# A nanobody against the helices of a Streptomyces DUF4145 protein

One helical arginine gives this site its character, offering a binder both a positive charge and a long stem to lean on. It belongs to the target, a DUF4145 domain-containing protein from Streptomyces. The binder is a 125-residue nanobody. Every structure here is computed, and every gain, loss or tie is an estimate rather than a measurement.

Target: MLIARSAQEAHLYMDLRACACGAAGFDRQHRLEERNGALVSVYEGVCPACGTTRVFEFTLSDDRPPEPPAFGGAEPSRVLDPGEFLWVADQVSTESGLRLLSAPLAEHRAIGAATAYAIAALEEVAKFLPEHADRVPEDRFTSRLGQEMYAKDPTRFTRQDITAALELKRRIAAGTRQFGTQQG

Starting nanobody: QVQLVESGGGSVQAGGSLRLSCAASGQIGSIGYMGWFRQAPGKEREGVAALEWYYGNTYYADSVKGRFTVSLDNAKNTVYLQMNSLKPEDTALYYCAALVLEEDEDEEEPLKNYWGQGTQVTVSA

Co-folded model of the target and the binder:
């Protein structure tokens, strides 16, 4: 049913799905189950706010998962839409920007990791571009959050804007490696 | 090179409002992020809010969420911090800062930060 390309993708999917009570996040334990000859990844825990049991099940991909922070291989996500990936990229990069402005050099490596995560999320948005298209088709936005992101600014999902956003984030990431080598 | 000039600080009663301004000049096209920071006497400087220059995305510290708003006026290259429902614990010297992406491949600091001189905010009980 749900197909996850990686643990990182499964965790992002679950993090973007609030409990019915409105609480975000929950501590979860992972197990593998075999069903009809296929492996199913099961995440189970309880909501910290209301105590409701939360369970998510994913069919495992045949492909070897990529190294973190990558979410998957060349094919686009089947469980997250391009607006959800753009949203998390925006959140992570803006928070890390504030941290970069004043962080001591010892913290720059951790901040650089957050920038790499934002880049990986933007790379996922790019996978939704058809080979000969100038923008991500509107029918790819299947979540409430993704549809809100699209409605807010559809130009963010053009080939031109995705390319420019990636270039910017990659320049920031390159800079954080330089910060990590200096003593202040 | 980027220069930052803050203004708008002052004294206000608890519950009041102030609006700080940070005018940016120079190579502003190279700015990636702008941020507001504050430092109270005897305390460490803390981040208050950030704005991503190109897309306008914002981030706020938990202590100010819902009370403070950061915004950008592109025509004036000025970032604002609107501070509402002020409390005595908001009393501090407020600084704006910019994270700039340097273009030189030989540059040892490809990301460089610039700071304003600060503006005092005093909130009386």
């Amino acid at each position: 049913m749900l197909i996850a390309r990686s643990a990182q993708e499964a965790h992002l999917y679950m993090d973007l799905r609030a409990c019915a009570c409105g609480a975000a996040g929950f501590d979860r334990q992972h197990r593998l189950e075999e069903r009809n000859g296929a492996l199913v990844s099961v995440y189970e825990g309880v909501c910290p706010a209301c105590g409701t049991t939360r369970v998510f099940e994913f069919t495992l991909s045949d492909d070897r998962p990529p190294e973190p922070p990558a979410f998957g291989g060349a094919e686009p996500s089947r469980v997250l839409d391009p607006g959800e990936f753009l949203w998390v990229a925006d959140q992570v990069s803006t928070e890390s920007g504030l941290r970069l402005l004043s962080a001591p050099l010892a913290e720059h490596r951790a901040i650089g990791a957050a920038t790499a995560y934002a880049i990986a999320a933007l790379e996922e948005v790019a996978k939704f571009l058809p080979e000969h298209a100038d923008r991500v088709p509107e029918d790819r936005f299947t979540s409430r959050l993704g549809q809100e992101m699209y409605a807010k600014d559809p130009t963010r999902f053009t080939r031109q804007d995705i390319t420019a956003a990636l270039e910017l984030k990659r320049r920031i990431a390159a800079g954080t490696r330089q910060f990590g080598t200096q003593q202040g | 090179q980027v220069q930052l000039v803050e203004s708008g600080g002052g004294s206000v009663q608890a519950g009041g409002s102030l609006r700080l301004s940070c005018a940016a000049s120079g190579q502003i096209g190279s700015i990636g992020y702008m941020g507001w920071f504050r430092q109270a006497p005897g305390k460490e400087r803390e981040g208050v809010a950030a704005l991503e220059w190109y897309y306008g995305n914002t981030y706020y510290a938990d202590s100010v969420k819902g009370r403070f708003t950061v915004s950008l006026d592109n025509a004036k290259n000025t970032v604002y911090l609107q501070m509402n429902s002020l409390k005595p614990e908001d009393t501090a010297l407020y600084y704006c800062a910019a994270l700039v992406l340097e273009e030189d491949e030989d540059e040892e600091e490809p990301l460089k930060n610039y700071w304003g001189q600060g503006t005092q905010v005093t909130v009386s009980a």

Residues are numbered sequentially along each chain, not by an antibody scheme. The arginine is the target's R171, on a helical stretch with L168 and I172 that faces the binder's CDR3. A second stretch, from D90 to S102, meets all three CDRs and the framework. Both chains have a leucine at position 101. Each round mutates the best design so far and is judged against it.

## The face around R171 and I172

Round 1, L101Y in the binder's CDR3, is called much worse by the model. The leucine lies against the target's L168, R171 and I172, whereas tyrosine keeps only L168. Although the binder's P110 picks up the target's F179, a rigid ring seems a poor substitute for a branched chain here.

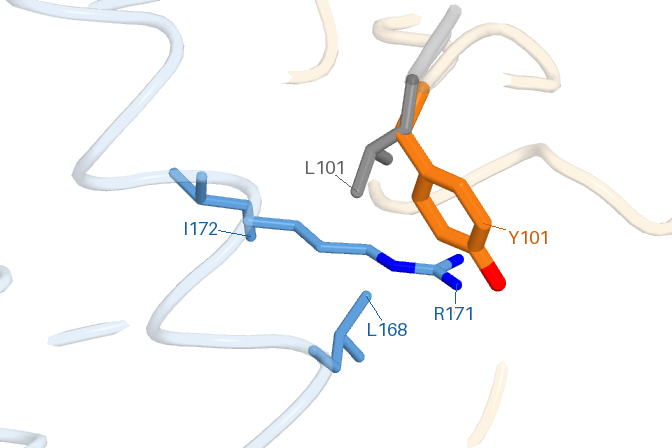
Binder mutation L101Y beside target L168, R171 and I172, with the old side chain gray, the new one orange and target residues blue. Only one of the repeated predictions is pictured each time, with dashes for its possible hydrogen bonds; the text goes by what most predictions agree on, which may be fewer bonds.

Round 2 brings G35D+L111R, and predicted binding worsens sharply. G35 in CDR1 only grazes the target's L98 and L101, while L111 in CDR3 rests on its I172, G175 and F179. The variant cannot be placed reliably on the target. Both mutations bring charge to nonpolar surroundings, so either could be responsible.

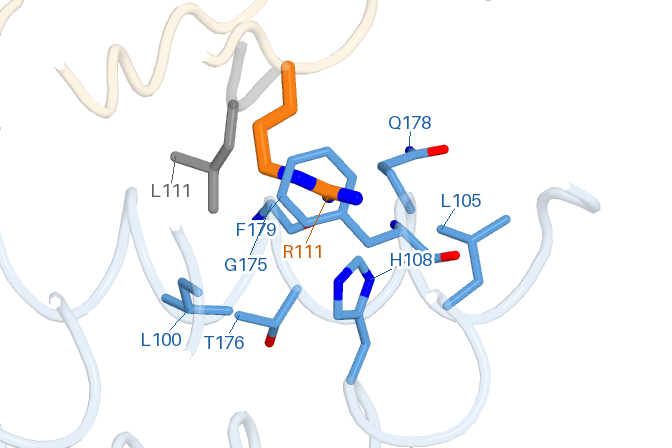
L111R near target L100, G175, T176 and F179, with the variant laid onto the earlier design's pose.

Per the model, T58H+L111F in round 3 probably impairs recognition. In CDR2, histidine gives up threonine's light touch on the target's T94. Phenylalanine reaches further than leucine, trading the target's F179 for L100, H108 and T176, but the binder's N57 loses its hydrogen bond to the target's D90. The extra bulk may shift the pose, though the two mutations cannot be separated.

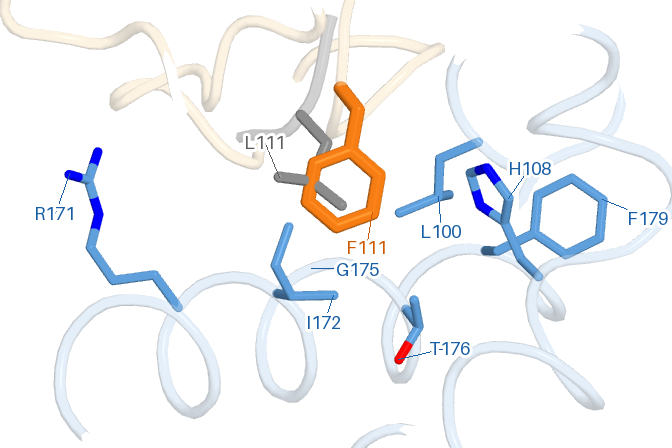
L111F among target L100, H108, I172, G175, T176 and F179.

In round 4, L111P makes for a far worse predicted binder. Proline leaves the target's I172 and G175 and only brushes F179, which the neighboring binder P110 now contacts. A short side chain tied back to its own backbone presumably cannot fill the leucine's space, and may reshape the loop.

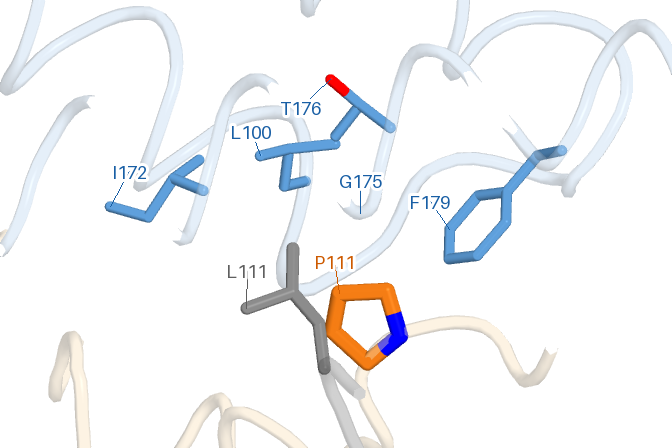
L111P with target I172, G175, T176 and F179.

With Y33D, in round 5, the binder's hold is expected to loosen drastically. This CDR1 tyrosine links both helical stretches, covering the target's S93, G97 and I172 and hydrogen bonding to the backbone of S93. No dependable pose emerges with aspartate, which is probably too short and too polar to span the gap.

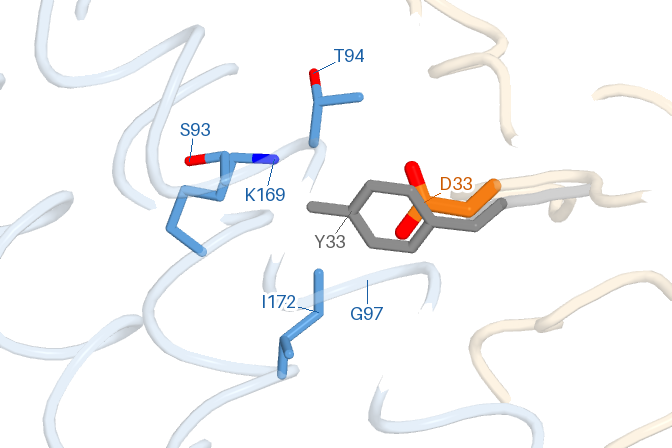
Y33D with target S93, T94, G97 and I172.

The binder with E109D, in round 6, should bind about as avidly as the best design so far. The CDR3 glutamate skims the target's Q182, while aspartate forms a salt bridge with R171. Meanwhile the binder's L101 leaves the target's L168, and its L111 leaves I172. The ion pair may simply offset the lost packing, and the mutation is not kept.

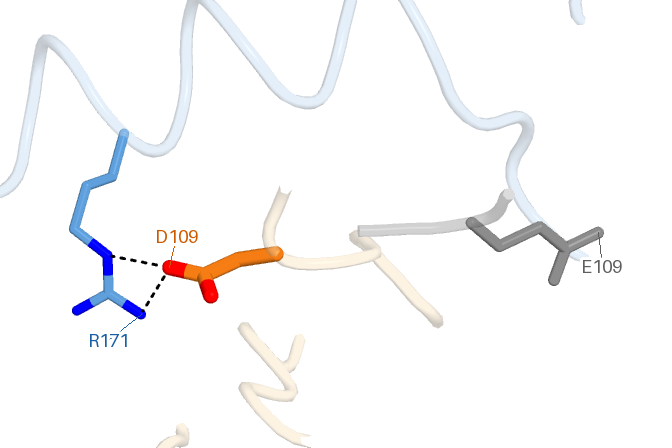
E109D and target R171, with the old binder laid onto the new pose.

Round 7, L101Q in the binder, draws a prediction of much worse binding. The leucine's contacts with the target's L168, R171 and I172 give way to a complex too uncertain to interpret. Glutamine is close in size but polar, so this result and the tyrosine's together suggest a need for both nonpolar character and the right shape.

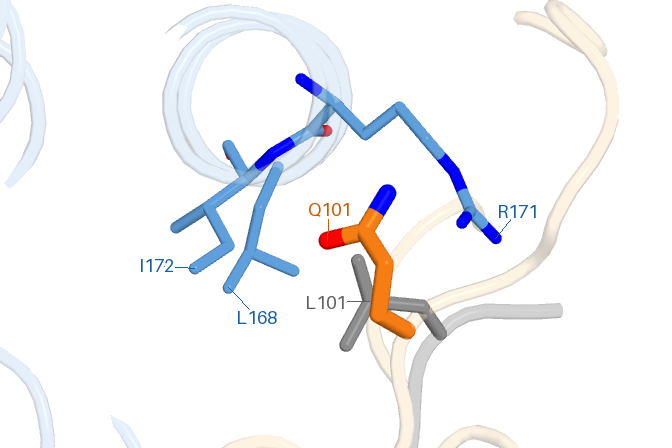
L101Q beside target L168, R171 and I172, with the variant laid onto the earlier design's pose.

## The CDR2 tip and the CDR3 loop

Round 8 concerns Y55F+L99N, and computed binding falls steeply. Y55 in CDR2 lies on the target's R156 and A165, and L99 in CDR3 meets the target's L100 and L101. The model finds no convincing arrangement for the variant. Putting an amide into a leucine cluster is chemically the harsher change, but this round alone cannot assign the loss.

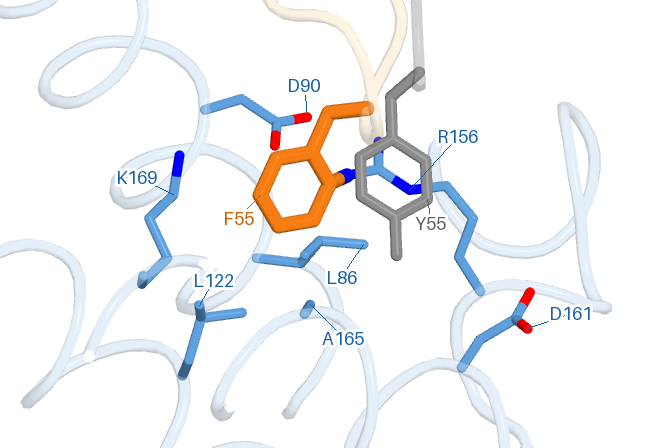
Y55F with target D90, R156, D161, A165 and K169.

According to the model, E108Y in round 9 probably enhances recognition. The CDR3 glutamate brushes the target's Q178 and Q182; tyrosine brushes only Q178, and the binder's L101 loses contact with the target's L168. These contacts do not explain the gain. Removing a charge from a very acidic loop might help, but that is conjecture. E108Y is carried forward.

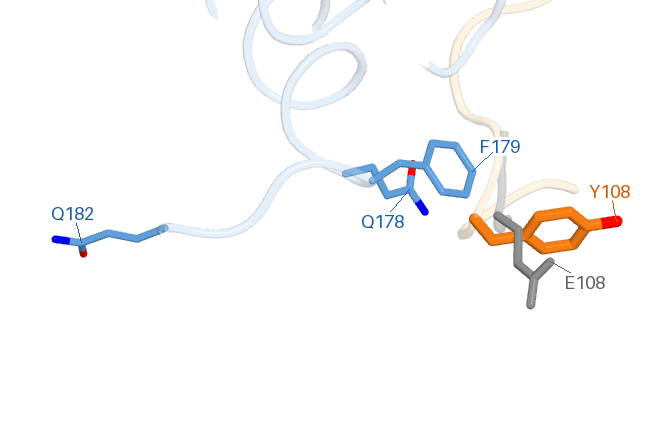
E108Y near target Q178, F179 and Q182.

Y55F alone, in round 10, makes for a better predicted binder. The ring keeps the target's R156 and A165 and adds D161 and A164. The binder's Y54 also reaches A164 and its N57 hydrogen bonds to R156, although its P110 leaves the target's Q178. Without the hydroxyl, the ring apparently settles more closely onto the helix.

Y55F joins E108Y in the best design so far. The result also points to L99N as the likely trouble in round 8, allowing for the different background.

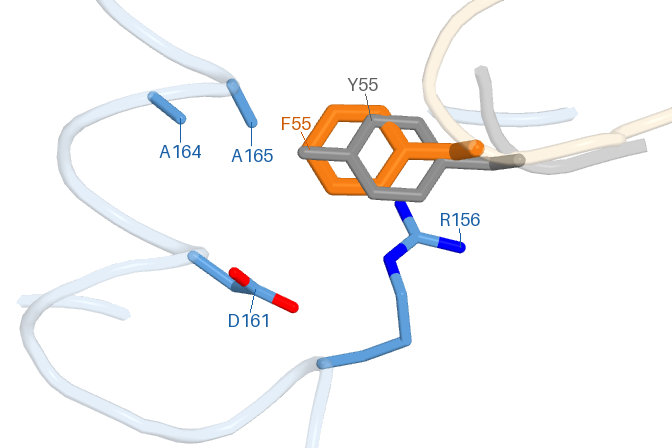
Y55F against target R156, D161, A164 and A165.

With E109N, in round 11, the binder's modelled grip stays about the same. The glutamate has no lasting target contact in this background, and asparagine gains one with the target's F179. Since aspartate is also neutral, position 109 appears tolerant of polar replacements. Glutamate stays.

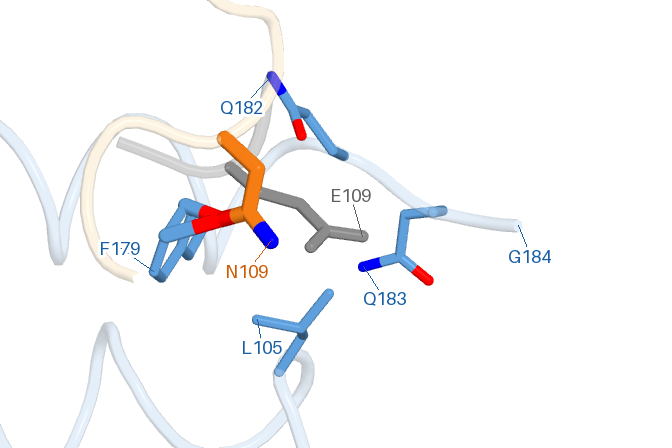
E109N near target F179, Q182 and Q183.

## The helix from D90 to S102 and its neighbors

The binder with Y59T+N113L, in round 12, is expected to bind far less avidly than the best design so far. Y59 in CDR2 covers the target's T94, E95 and L98 and hydrogen bonds to E95; threonine loses E95 altogether. N113 in CDR3 hydrogen bonds to the backbone of the target's L100 and L101, whereas leucine merely leans on that L101.

The binder's F37 also loses the target's L98, and its N57 loses the bond to R156. New contacts from the binder's Y33 and Y108 evidently do not compensate, and neither mutation can be singled out.

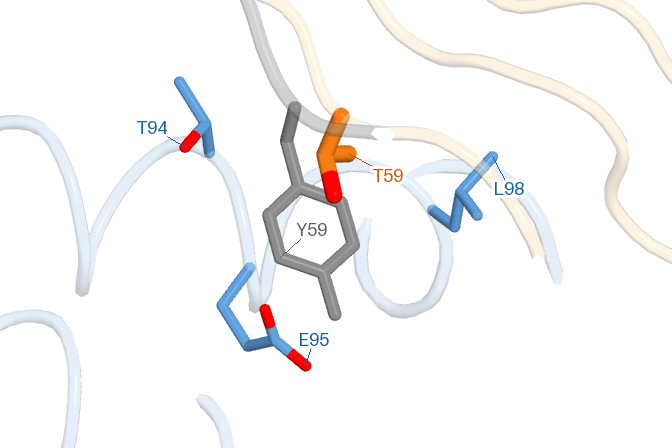
Y59T with target T94, E95 and L98.

For round 13, Y59F, the computed call is no real difference. Phenylalanine still covers the target's T94, E95 and L98 but cannot hydrogen bond to E95. The ring therefore seems to matter more than its hydroxyl. Tyrosine is retained.

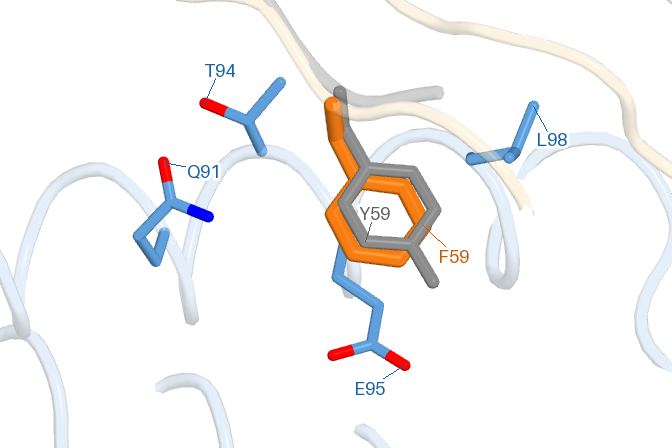
Y59F over target Q91, T94, E95 and L98.

Round 14 takes up Y59F+L111T, and predicted binding worsens. F59 again keeps the packing without the hydrogen bond. At position 111, leucine now sits on the target's I172, G175 and T176, and threonine exchanges these for F179. Because Y59F alone is neutral, L111T is the likely cause, its smaller, polar side chain apparently a poor fit for that helix.

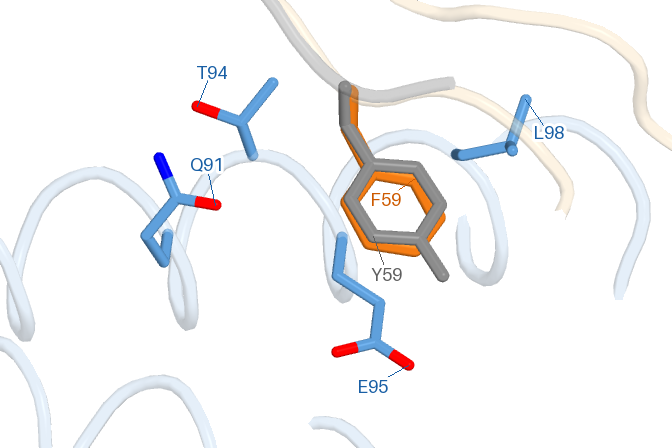
Y59F, one of the paired mutations, beside target T94, E95 and L98.

Per the model, T58L in round 15 probably weakens recognition. Either side chain only grazes the target's T94, so direct contacts offer no explanation. Elsewhere, the binder's F55 loses the target's D161, and its Y59 loses the hydrogen bond to E95. Threonine, which suits β-strands, may help position its CDR2 neighbors.

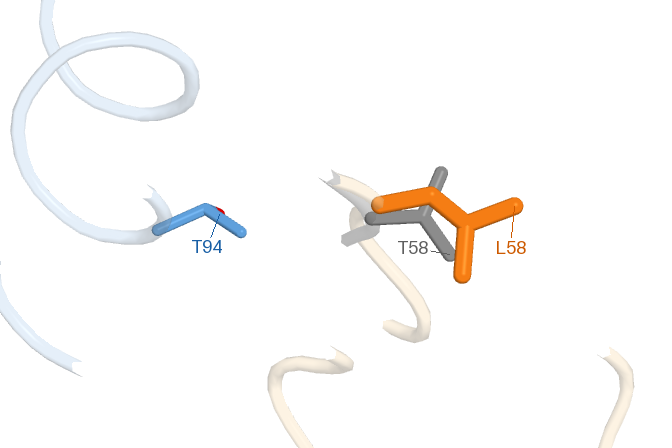
T58L next to target T94.

In round 16, F55M makes for a much worse binder in the prediction. Phenylalanine spreads over the target's R156, D161, A164 and A165, while methionine retains only A165. The binder's Y33 also stops packing against the target's S93, and its Y59 loses the bond to E95. Hydrophobicity alone looks insufficient where a flat ring can cover a broad patch.

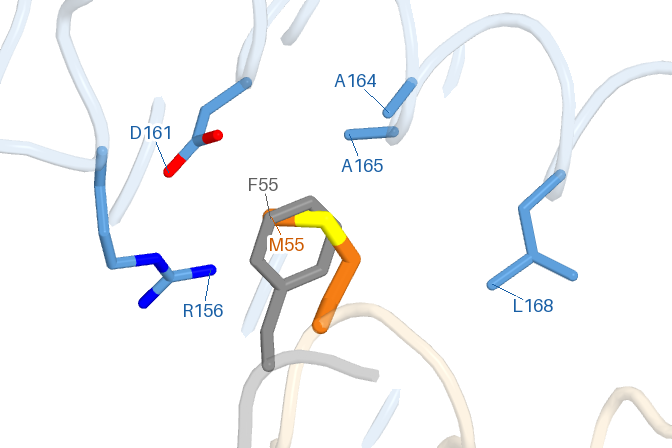
F55M with target R156, D161, A164 and A165.

With G32V+N113S, in round 17, the binder's hold is predicted to tighten. G32 in CDR1 has no persistent target contact, whereas valine reaches the target's I172. Serine gives up asparagine's backbone hydrogen bonds and only brushes the target's L101, which the binder's A97 now contacts. The binder's Y108 settles on the target's Q178, while its Y54 and F55 lose A164 and D161, respectively.

New nonpolar packing may outweigh the lost bonds, but the credit belongs to the pair. Both mutations are kept.

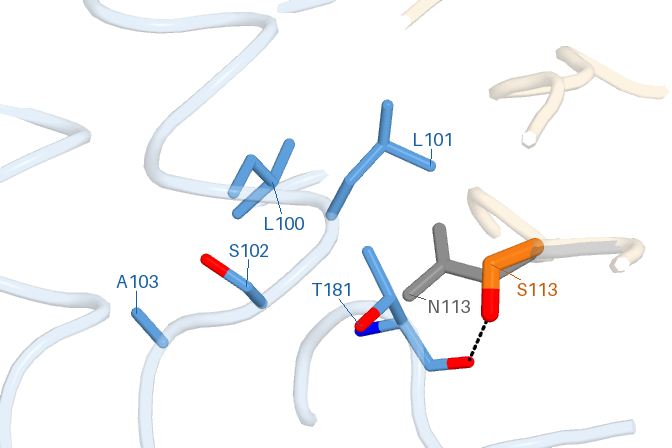
N113S near target L100, L101 and S102.

## The interface as a whole

The best design overall carries G32V+Y55F+E108Y+N113S. It is predicted to bind far better than the starting nanobody, and its modelled interface is confident.

Final nanobody: QVQLVESGGGSVQAGGSLRLSCAASGQIGSIVYMGWFRQAPGKEREGVAALEWYFGNTYYADSVKGRFTVSLDNAKNTVYLQMNSLKPEDTALYYCAALVLEEDEDEYEPLKSYWGQGTQVTVSA

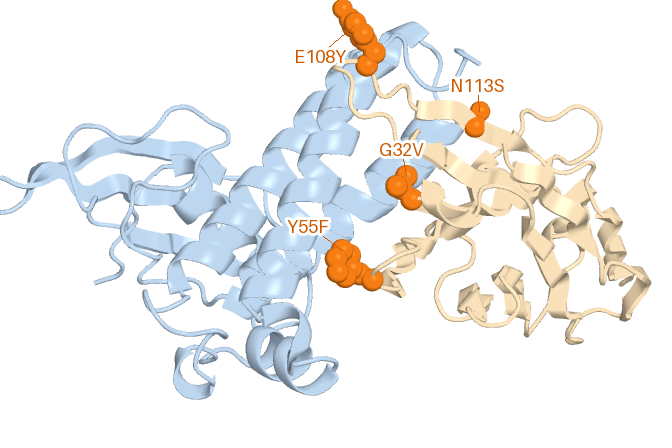
The whole final complex, with the target pale blue, the binder pale orange and side chains that differ from the start as orange spheres.

The predictions favor well-fitted nonpolar side chains across these helices. In CDR3, that means leucine at 101 against the target's R171, at 111 against G175 and T176, and probably at 99 against the target's L100 and L101. They favor aromatic rings at binder position 33, over the target's S93, G97 and I172; at 55, preferably phenylalanine, over R156 and A165; and at 59, with or without a hydroxyl, over T94, E95 and L98.

Around this core, the model prefers threonine at binder position 58, tyrosine at 108, and valine at 32 together with serine at 113. The binder's F37 on the target's L98, L101 and S102, its E52 paired with K169, and its N57 bonded to D90 and R156 all contribute contacts but are untested by mutation.

The predictions argue against putting charged or polar groups in place of the core leucines, changing their shape, or giving up the rings at 33 and 55. They also caution against valuing a contact in isolation: at binder position 109, even a new salt bridge to the target's R171 brings no computed gain when nearby packing is lost.